# Shaping a minibinder against a bacterial carrier domain

We began with a 73-residue minibinder of three helices. Its second and third helices lay against the target, a carrier domain-containing protein from a Bacillota bacterium, while the first made lighter contact.

Here is the target: MIQCHITEILHKKFGVSDKLLIARNWDEPLTGNLFRFSGVDLAYLFFELELVFEMRITSHYLDSYGFCSINSIAEIIRRCITYPQSC

And the starting design: QLKEELEKFKKYYEEYKKKKEKEGKELAAGQSEKAFKKVINKLMKAIKEDPEEAKRILKAVKKLMAQSLKEQQ

Predicted structure:
């Protein structure tokens, strides 16, 4: 499950509490009041996701699917897995 | 130019930090500083070693920074 890989990165690399990483919160914006990520935190997360999933994510995916929540990020990754030549 | 874009990113982060300090809100300061250093180091390495990768990375960083500002408004 892609979301579980994302939550593991958030916990281990960003120190996010497991209590915040429950499925109920997977649509919450990472830059919102719950997670309080900055733009630089999003950029670092982007690099870690490319490393962990062994992919390059083109910036056009960021336009279409929004890099904003655990679920929206999982959808970007799912699309890159399904259509690897588009990444 | 790639150097200009890197300097814009550094300036954005410094302005963002000052804004949060004035609001009396600490970022997750240790985490955001770690993230800033990781991003800077990756950009600097790519600019020197792989300019096409640097271009790809800079486009993504710019979009993520712009998105974060929009969502905070």
């Amino acid at each position: 499950m892609i979301q579980c890989h994302i939550t593991e990165i958030l916990h281990k690399k960003f120190g996010v509490s497991d209590k915040l990483l429950i499925a109920r919160n997977w649509d919450e914006p990472l830059t919102g009041n719950l997670f309080r990520f900055s733009g630089v935190d999003l950029a670092y997360l982007f690099f870690e996701l490319e490393l962990v999933f062994e992919m390059r994510i083109t910036s056009h995916y960021l336009d279409s699917y929004g890099f904003c929540s655990i679920n929206s990020i999982a959808e970007i990754i799912r699309r890159c897995i399904t259509y690897p030549q588009s990444c | 130019q790639l150097k200009e874009e890197l300097e814009k990113f550094k300036k954005y982060y410094e302005e963002y930090k000052k804004k949060k300090e004035k609001e009396g809100k600490e970022l997750a300061a240790g985490q955001s500083e770690k993230a800033f250093k990781k991003v800077i180091n990756k950009l600097m390495k790519a600019i020197k070693e792989d300019p096409e990768e640097a271009k790809r990375i800079l486009k993504a960083v710019k979009k993520l920074m712009a998105q974060s500002l929009k969502e905070q408004q």

Binder A35, V39, I57, A60 and L64 covered a largely nonpolar target surface including V40, A43, Y44, F46 and F47. Around it, binder E53, R56 and K63 formed salt bridges with target R56, E50 and D63, respectively.

Every structure and binding verdict here was computed, and none has experimental support. Each candidate introduced swaps into the working design, meaning the best binder so far.

## 1. Y16H and E26D

In helix 1, binder Y16 rested on target S38, while E26 in helix 2 grazed target R36. The pair was predicted to be affinity-neutral and was not kept. Neither replacement held a steady contact, suggesting that the original contacts mattered little here.

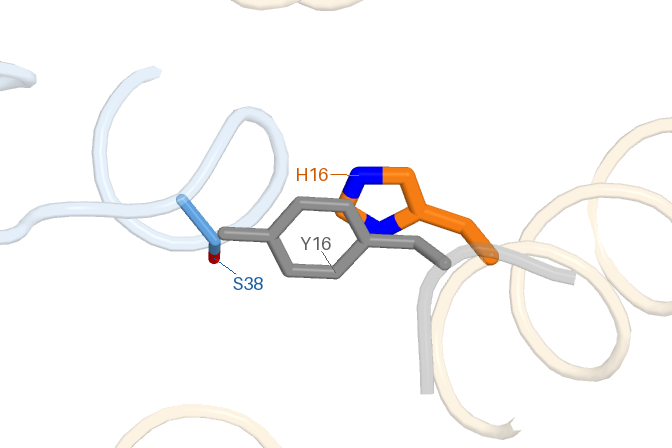
Y16H beside target S38, with the old side chain gray, the new one orange and the target blue. Throughout, dashed lines are the polar contacts of just the one model drawn; only those that persist from model to model count as bonds in the text.

## 2. K63F

Binder K63, in helix 3, paired with target D63 and hydrogen-bonded to the backbone of S59. The computed verdict was stabilizing for binding, and K63F entered the working design. The phenylalanine lay against target L62 and D63, and binder V61 reached target F47. Added nonpolar packing may have outweighed the lost polar bonds.

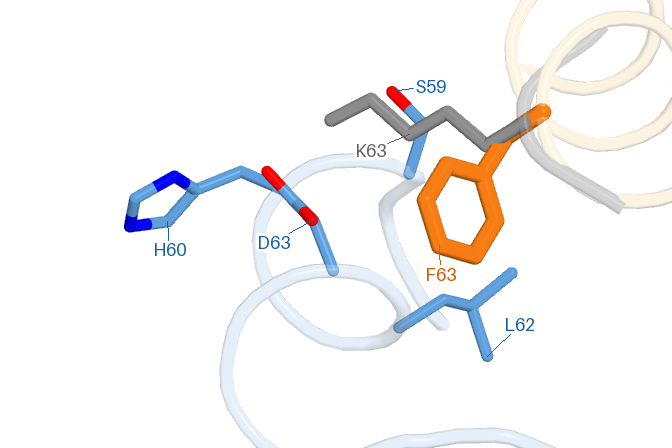
K63F with target S59, H60, L62 and D63.

## 3. V39E and R56A

Binder V39, in helix 2, sat against target A43, Y44 and F47. Binder R56, in helix 3, bonded to target E50 and the I57 backbone. So, against the working design, this variant was predicted to bind far more weakly, and it was dropped. No reliable bound arrangement emerged. Burying a charge and removing a salt bridge were both plausible causes.

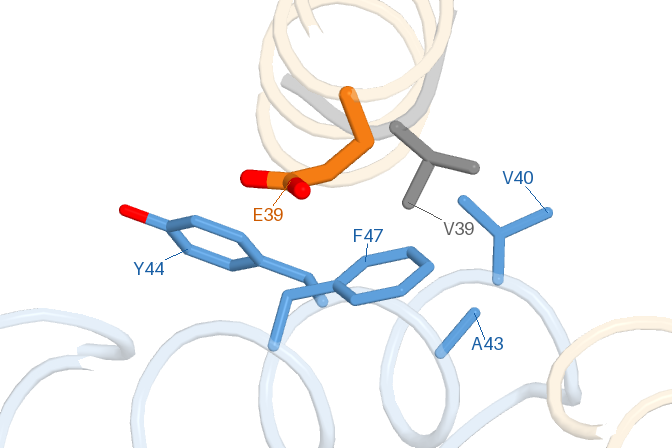
V39E with target V40, A43, Y44 and F47.

## 4. Q31M and E53Y

Binder Q31, in helix 2, touched target F14, and E53, in helix 3, paired with target R56. The prediction labelled these swaps affinity-reducing, so they were left behind. Methionine still touched F14, while tyrosine met target R56 and hydrogen-bonded to E50. The salt bridges from binder positions 53 and 56 both vanished, perhaps costing more than a new one from binder D50 repaid.

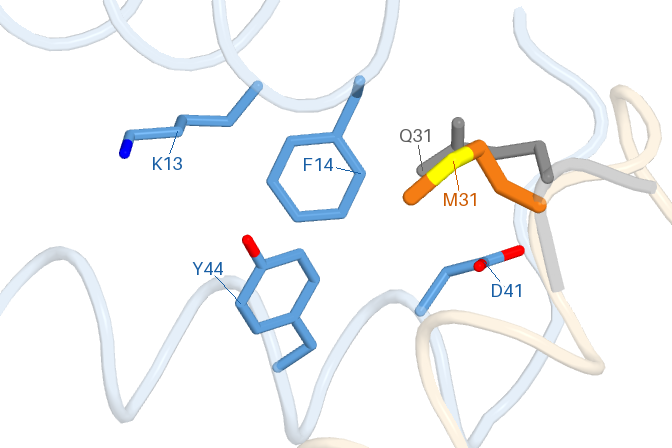
Q31M with target K13, F14, D41 and Y44.

## 5. K34D and V39M

In helix 2, binder K34 touched target Y44 and bonded to the K13 backbone, while V39 covered target A43, Y44 and F47. The modelled verdict was strongly destabilizing for binding, and the working design stood. Methionine kept valine's partners, but aspartate made no lasting contact. Losing lysine's reach or crowding the nonpolar patch could have been responsible.

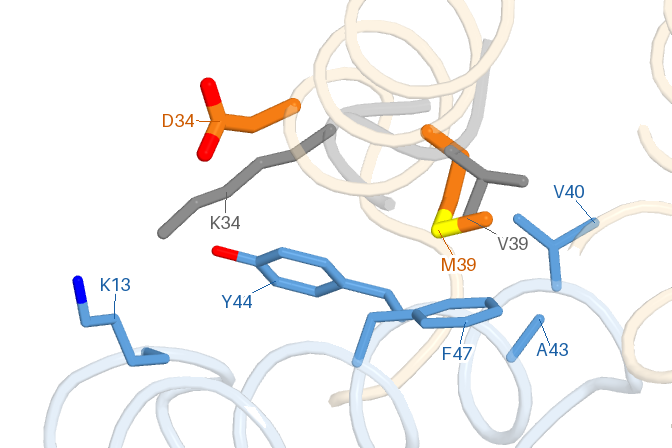
V39M and K34D with target K13, V40, A43, Y44 and F47.

## 6. L2Q and Q31R

Binder L2, early in helix 1, had no steady target partner, and Q31 touched only target F14. Compared with the working design, this variant was expected to bind more tightly, and both swaps stayed. Arginine retained F14, added target F37, bonded to the backbones of F35 and R36, and formed a salt bridge with D41. Its long, charged side chain offered a plausible explanation, though it was not tested apart from L2Q.

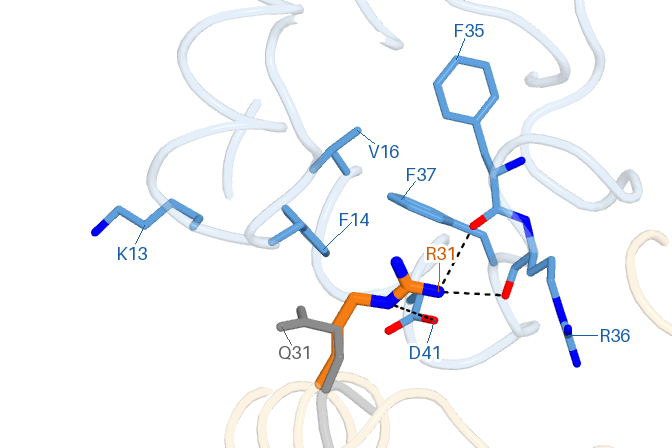
Q31R with target K13, F14, V16, F35, R36, F37 and D41.

## 7. Y13N

Binder Y13, in helix 1, leaned on target V40. This swap came out affinity-neutral in the prediction and was not adopted. Asparagine still touched V40, and binder Y12 engaged target G39 and V40, possibly making up for the missing ring.

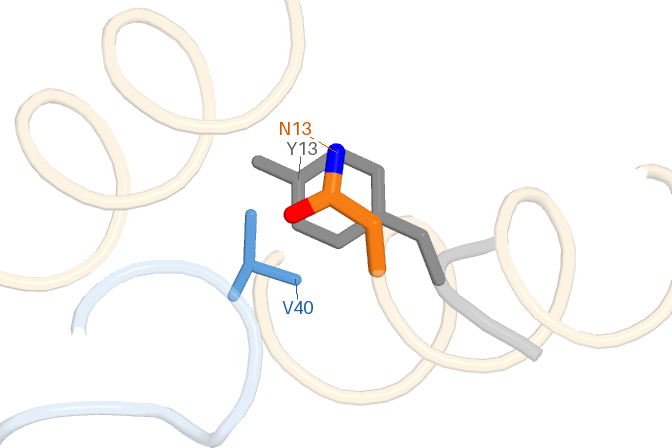
Y13N beside target V40.

## 8. S32A and A35S

In helix 2, binder S32 hydrogen-bonded to target S38 and D41, and A35 sat against target V40 and Y44. The predicted verdict was stabilizing for binding, so both swaps were carried forward. The new S35 kept that packing and took over the bond to D41, while A32 only brushed the surface. Binder Y12 gained target G39 and V40, although binder R31 lost its salt bridge. The hydroxyl may simply have been better placed one turn along.

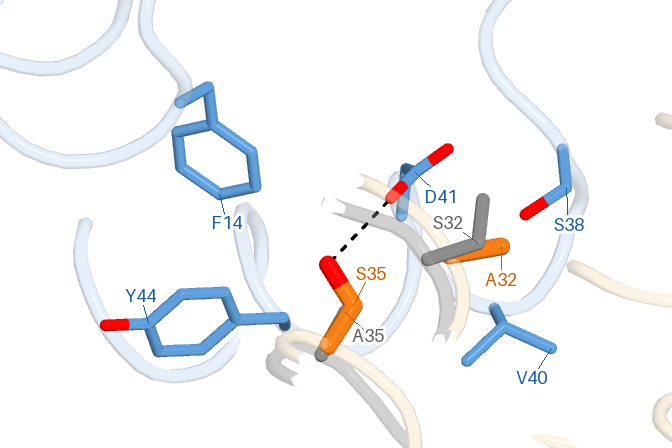
A35S and S32A with target F14, S38, V40, D41 and Y44.

## 9. F9Y, A32T, L43F and F63Y

These swaps spanned all three helices. Binder F9 touched target V40, A32 skimmed target S38, V40 and D41, L43 grazed target F47, and F63 met target S59 and D63. So how did the variant compare? It was predicted to bind much more weakly and was discarded.

Binder T32 hydrogen-bonded to target S38 and D41, and Y63 to target D63. However, binder Y9 scarcely reached target V40, F43 had no steady contact, and Y12 lost target G39 and V40. The new bonds apparently could not offset the lost packing.

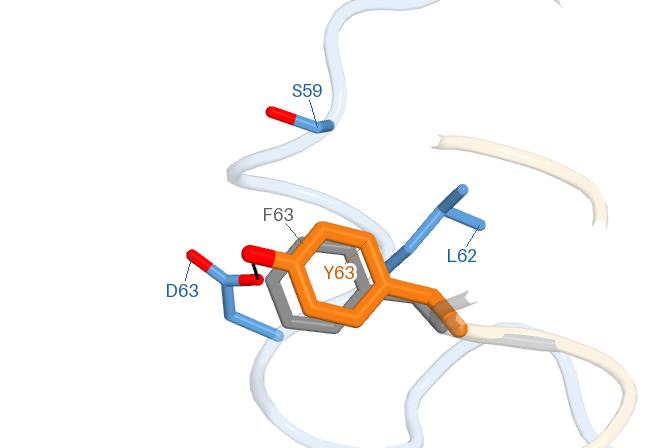
F63Y with target S59, L62 and D63.

## 10. K38F and R56H

Binder K38, in helix 2, lay on target Y44, and binder R56 bonded to target E50 and the I57 backbone. The computed label was affinity-reducing, and neither swap stayed. Phenylalanine kept Y44, while histidine touched target F46 and R56 and hydrogen-bonded to E50. Histidine is mostly uncharged, so the lost salt bridge may have mattered, as may the backbone bonds lost by binder Y12 and Y16.

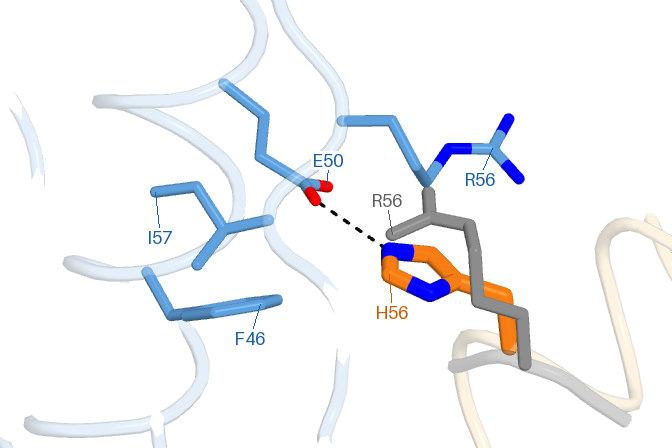
Binder R56H with target F46, E50, R56 and I57.

## 11. Y16N, E53W, M65T and S68H

Binder Y16 touched target S38 and bonded to the R36 backbone. In helix 3, E53 paired with target R56, M65 touched target G39, and S68 skimmed target T31, G39 and L42. The prediction judged the set strongly destabilizing for binding, and it was dropped.

Asparagine lost contact, and tryptophan met target R56 without a complementary charge. Threonine touched target G39 and V40, and histidine S38 and G39, while binder Y12 lost its hold there. Loosening helix 1 may have contributed.

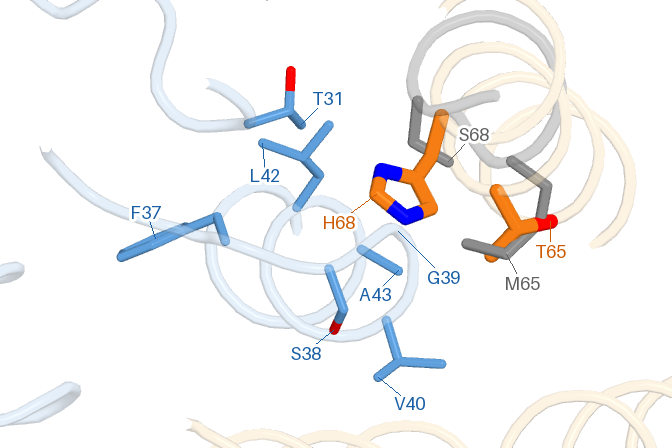
S68H and M65T with target T31, F37, S38, G39, V40, L42 and A43.

## 12. K25D and M65I

Binder K25, in the loop after helix 1, lay against the likewise positive target R36, and M65 touched target G39. Set against the working design, this variant was predicted to bind more tightly, and it took over. Aspartate formed a salt bridge with R36, isoleucine only grazed G39, and binder F36 reached target V40. Turning repulsion into attraction was a likely benefit, although neither swap was tried alone.

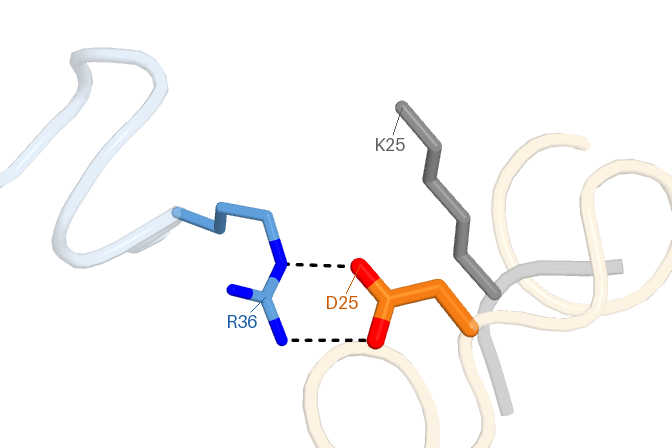
K25D beside target R36.

## 13. Y16F, A60I, F63K and E71Q

Binder Y16 still contacted target R36 and S38. Along helix 3, A60 touched target F46, F63 met target L62 and D63, and E71 hydrogen-bonded to target T31. Together the swaps were predicted to be affinity-enhancing, and all were kept.

Binder F16 lay on target F37 and S38, I60 spanned target F46, F47 and L62, and Q71 preserved the bond to target T31. Lysine recovered its bonds to target S59 and D63. Fuller nonpolar packing may have helped. Notice that lysine had earlier lost to phenylalanine in a single swap, so its return need not have been a gain itself.

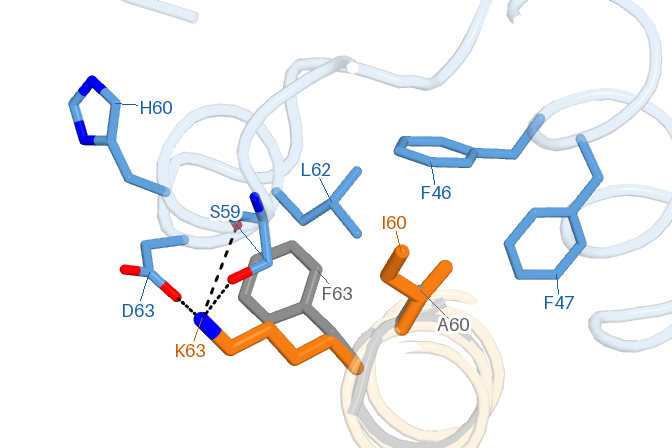
F63K and A60I with target F46, F47, S59, H60, L62 and D63.

## 14. L27T and Q72A

Binder L27, early in helix 2, brushed target G15 and R36, and Q72, late in helix 3, brushed target T31 and F37. The computed verdict was neutral for binding, leaving the working design unchanged. Threonine grazed R36 and alanine lost contact, consistent with these edge positions contributing little.

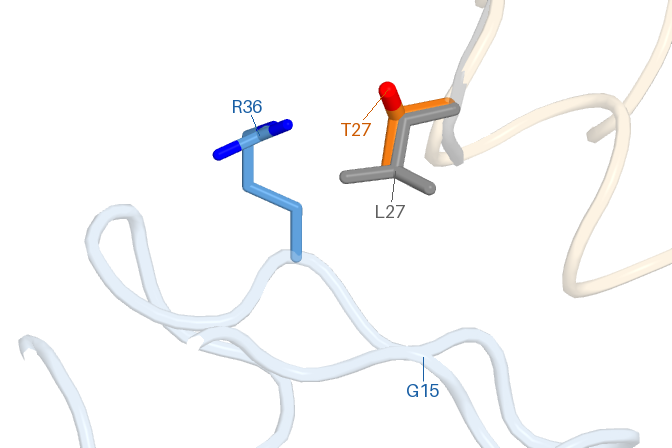
L27T with target G15 and R36.

## 15. V61S

Binder V61, in helix 3, made only glancing contact with target A43. The variant and the working design were predicted to bind about equally, so valine stayed. Serine lightly touched target A43 and F47, suggesting that neither side chain bore much of the interface.

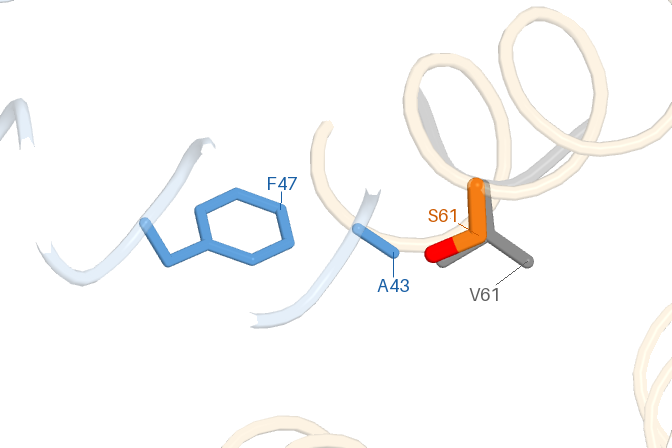
V61S with target A43 and F47.

## 16. A28M, R31K, F36H and Q67N

In helix 2, binder A28 grazed target R36, R31 engaged target F14, F35, F37 and D41, and F36 covered target V40. In helix 3, Q67 touched target Y65 and bonded to the F67 backbone. The modelled effect was strongly affinity-reducing, and the set was rejected.

Methionine met target R36 and S38, and lysine bonded to D41 and the R36 backbone. Histidine hardly reached target V40, while asparagine kept Y65 and bonded to the L62 backbone. Losing arginine's network, the aromatic packing and binder Y12's contacts with target S38 and G39 could each have contributed.

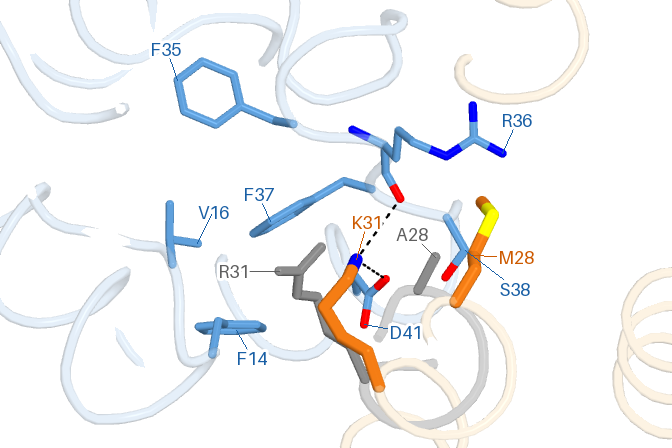
R31K and A28M with target F14, V16, F35, R36, F37, S38 and D41.

## What this target wants from a binder

Candidate 13 was the overall best, with far better predicted binding than the start. It carried L2Q, Y16F, K25D, Q31R, S32A, A35S, A60I, M65I and E71Q.

Here is its sequence: QQKEELEKFKKYYEEFKKKKEKEGDELAAGRAEKSFKKVINKLMKAIKEDPEEAKRILKIVKKLIAQSLKQQQ

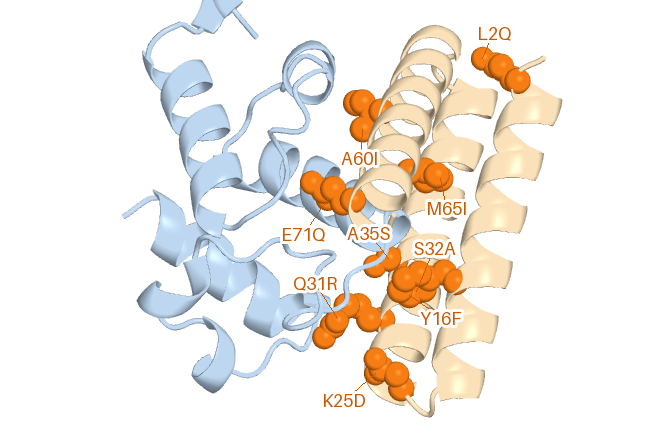
The final complex, with the target pale blue, the binder pale orange and side chains that differ from the start as orange spheres.

The predictions favored a nonpolar center, with binder V39, I57, I60 and L64 covering the target surface around A43, F46 and F47. Aromatic rings at binder positions 9, 12, 16 and 36 covered the target stretch from F37 to V40.

Around that center, they favored matched polar groups: arginine at binder 31 reaching the target backbone, serine at 35 for target D41, acids at 25 and 53 facing target R36 and R56, and arginine at 56 facing target E50. Binder position 63 accommodated phenylalanine or lysine.

They disfavored combinations that put charge or extra length at binder 39, shortened the basic residues at 31 or 34, or removed the salt bridges at 53 and 56. Most of these lessons came from grouped swaps and remain inferences, but new hydrogen bonds repeatedly failed to rescue predicted binding when existing packing or charge pairs were lost.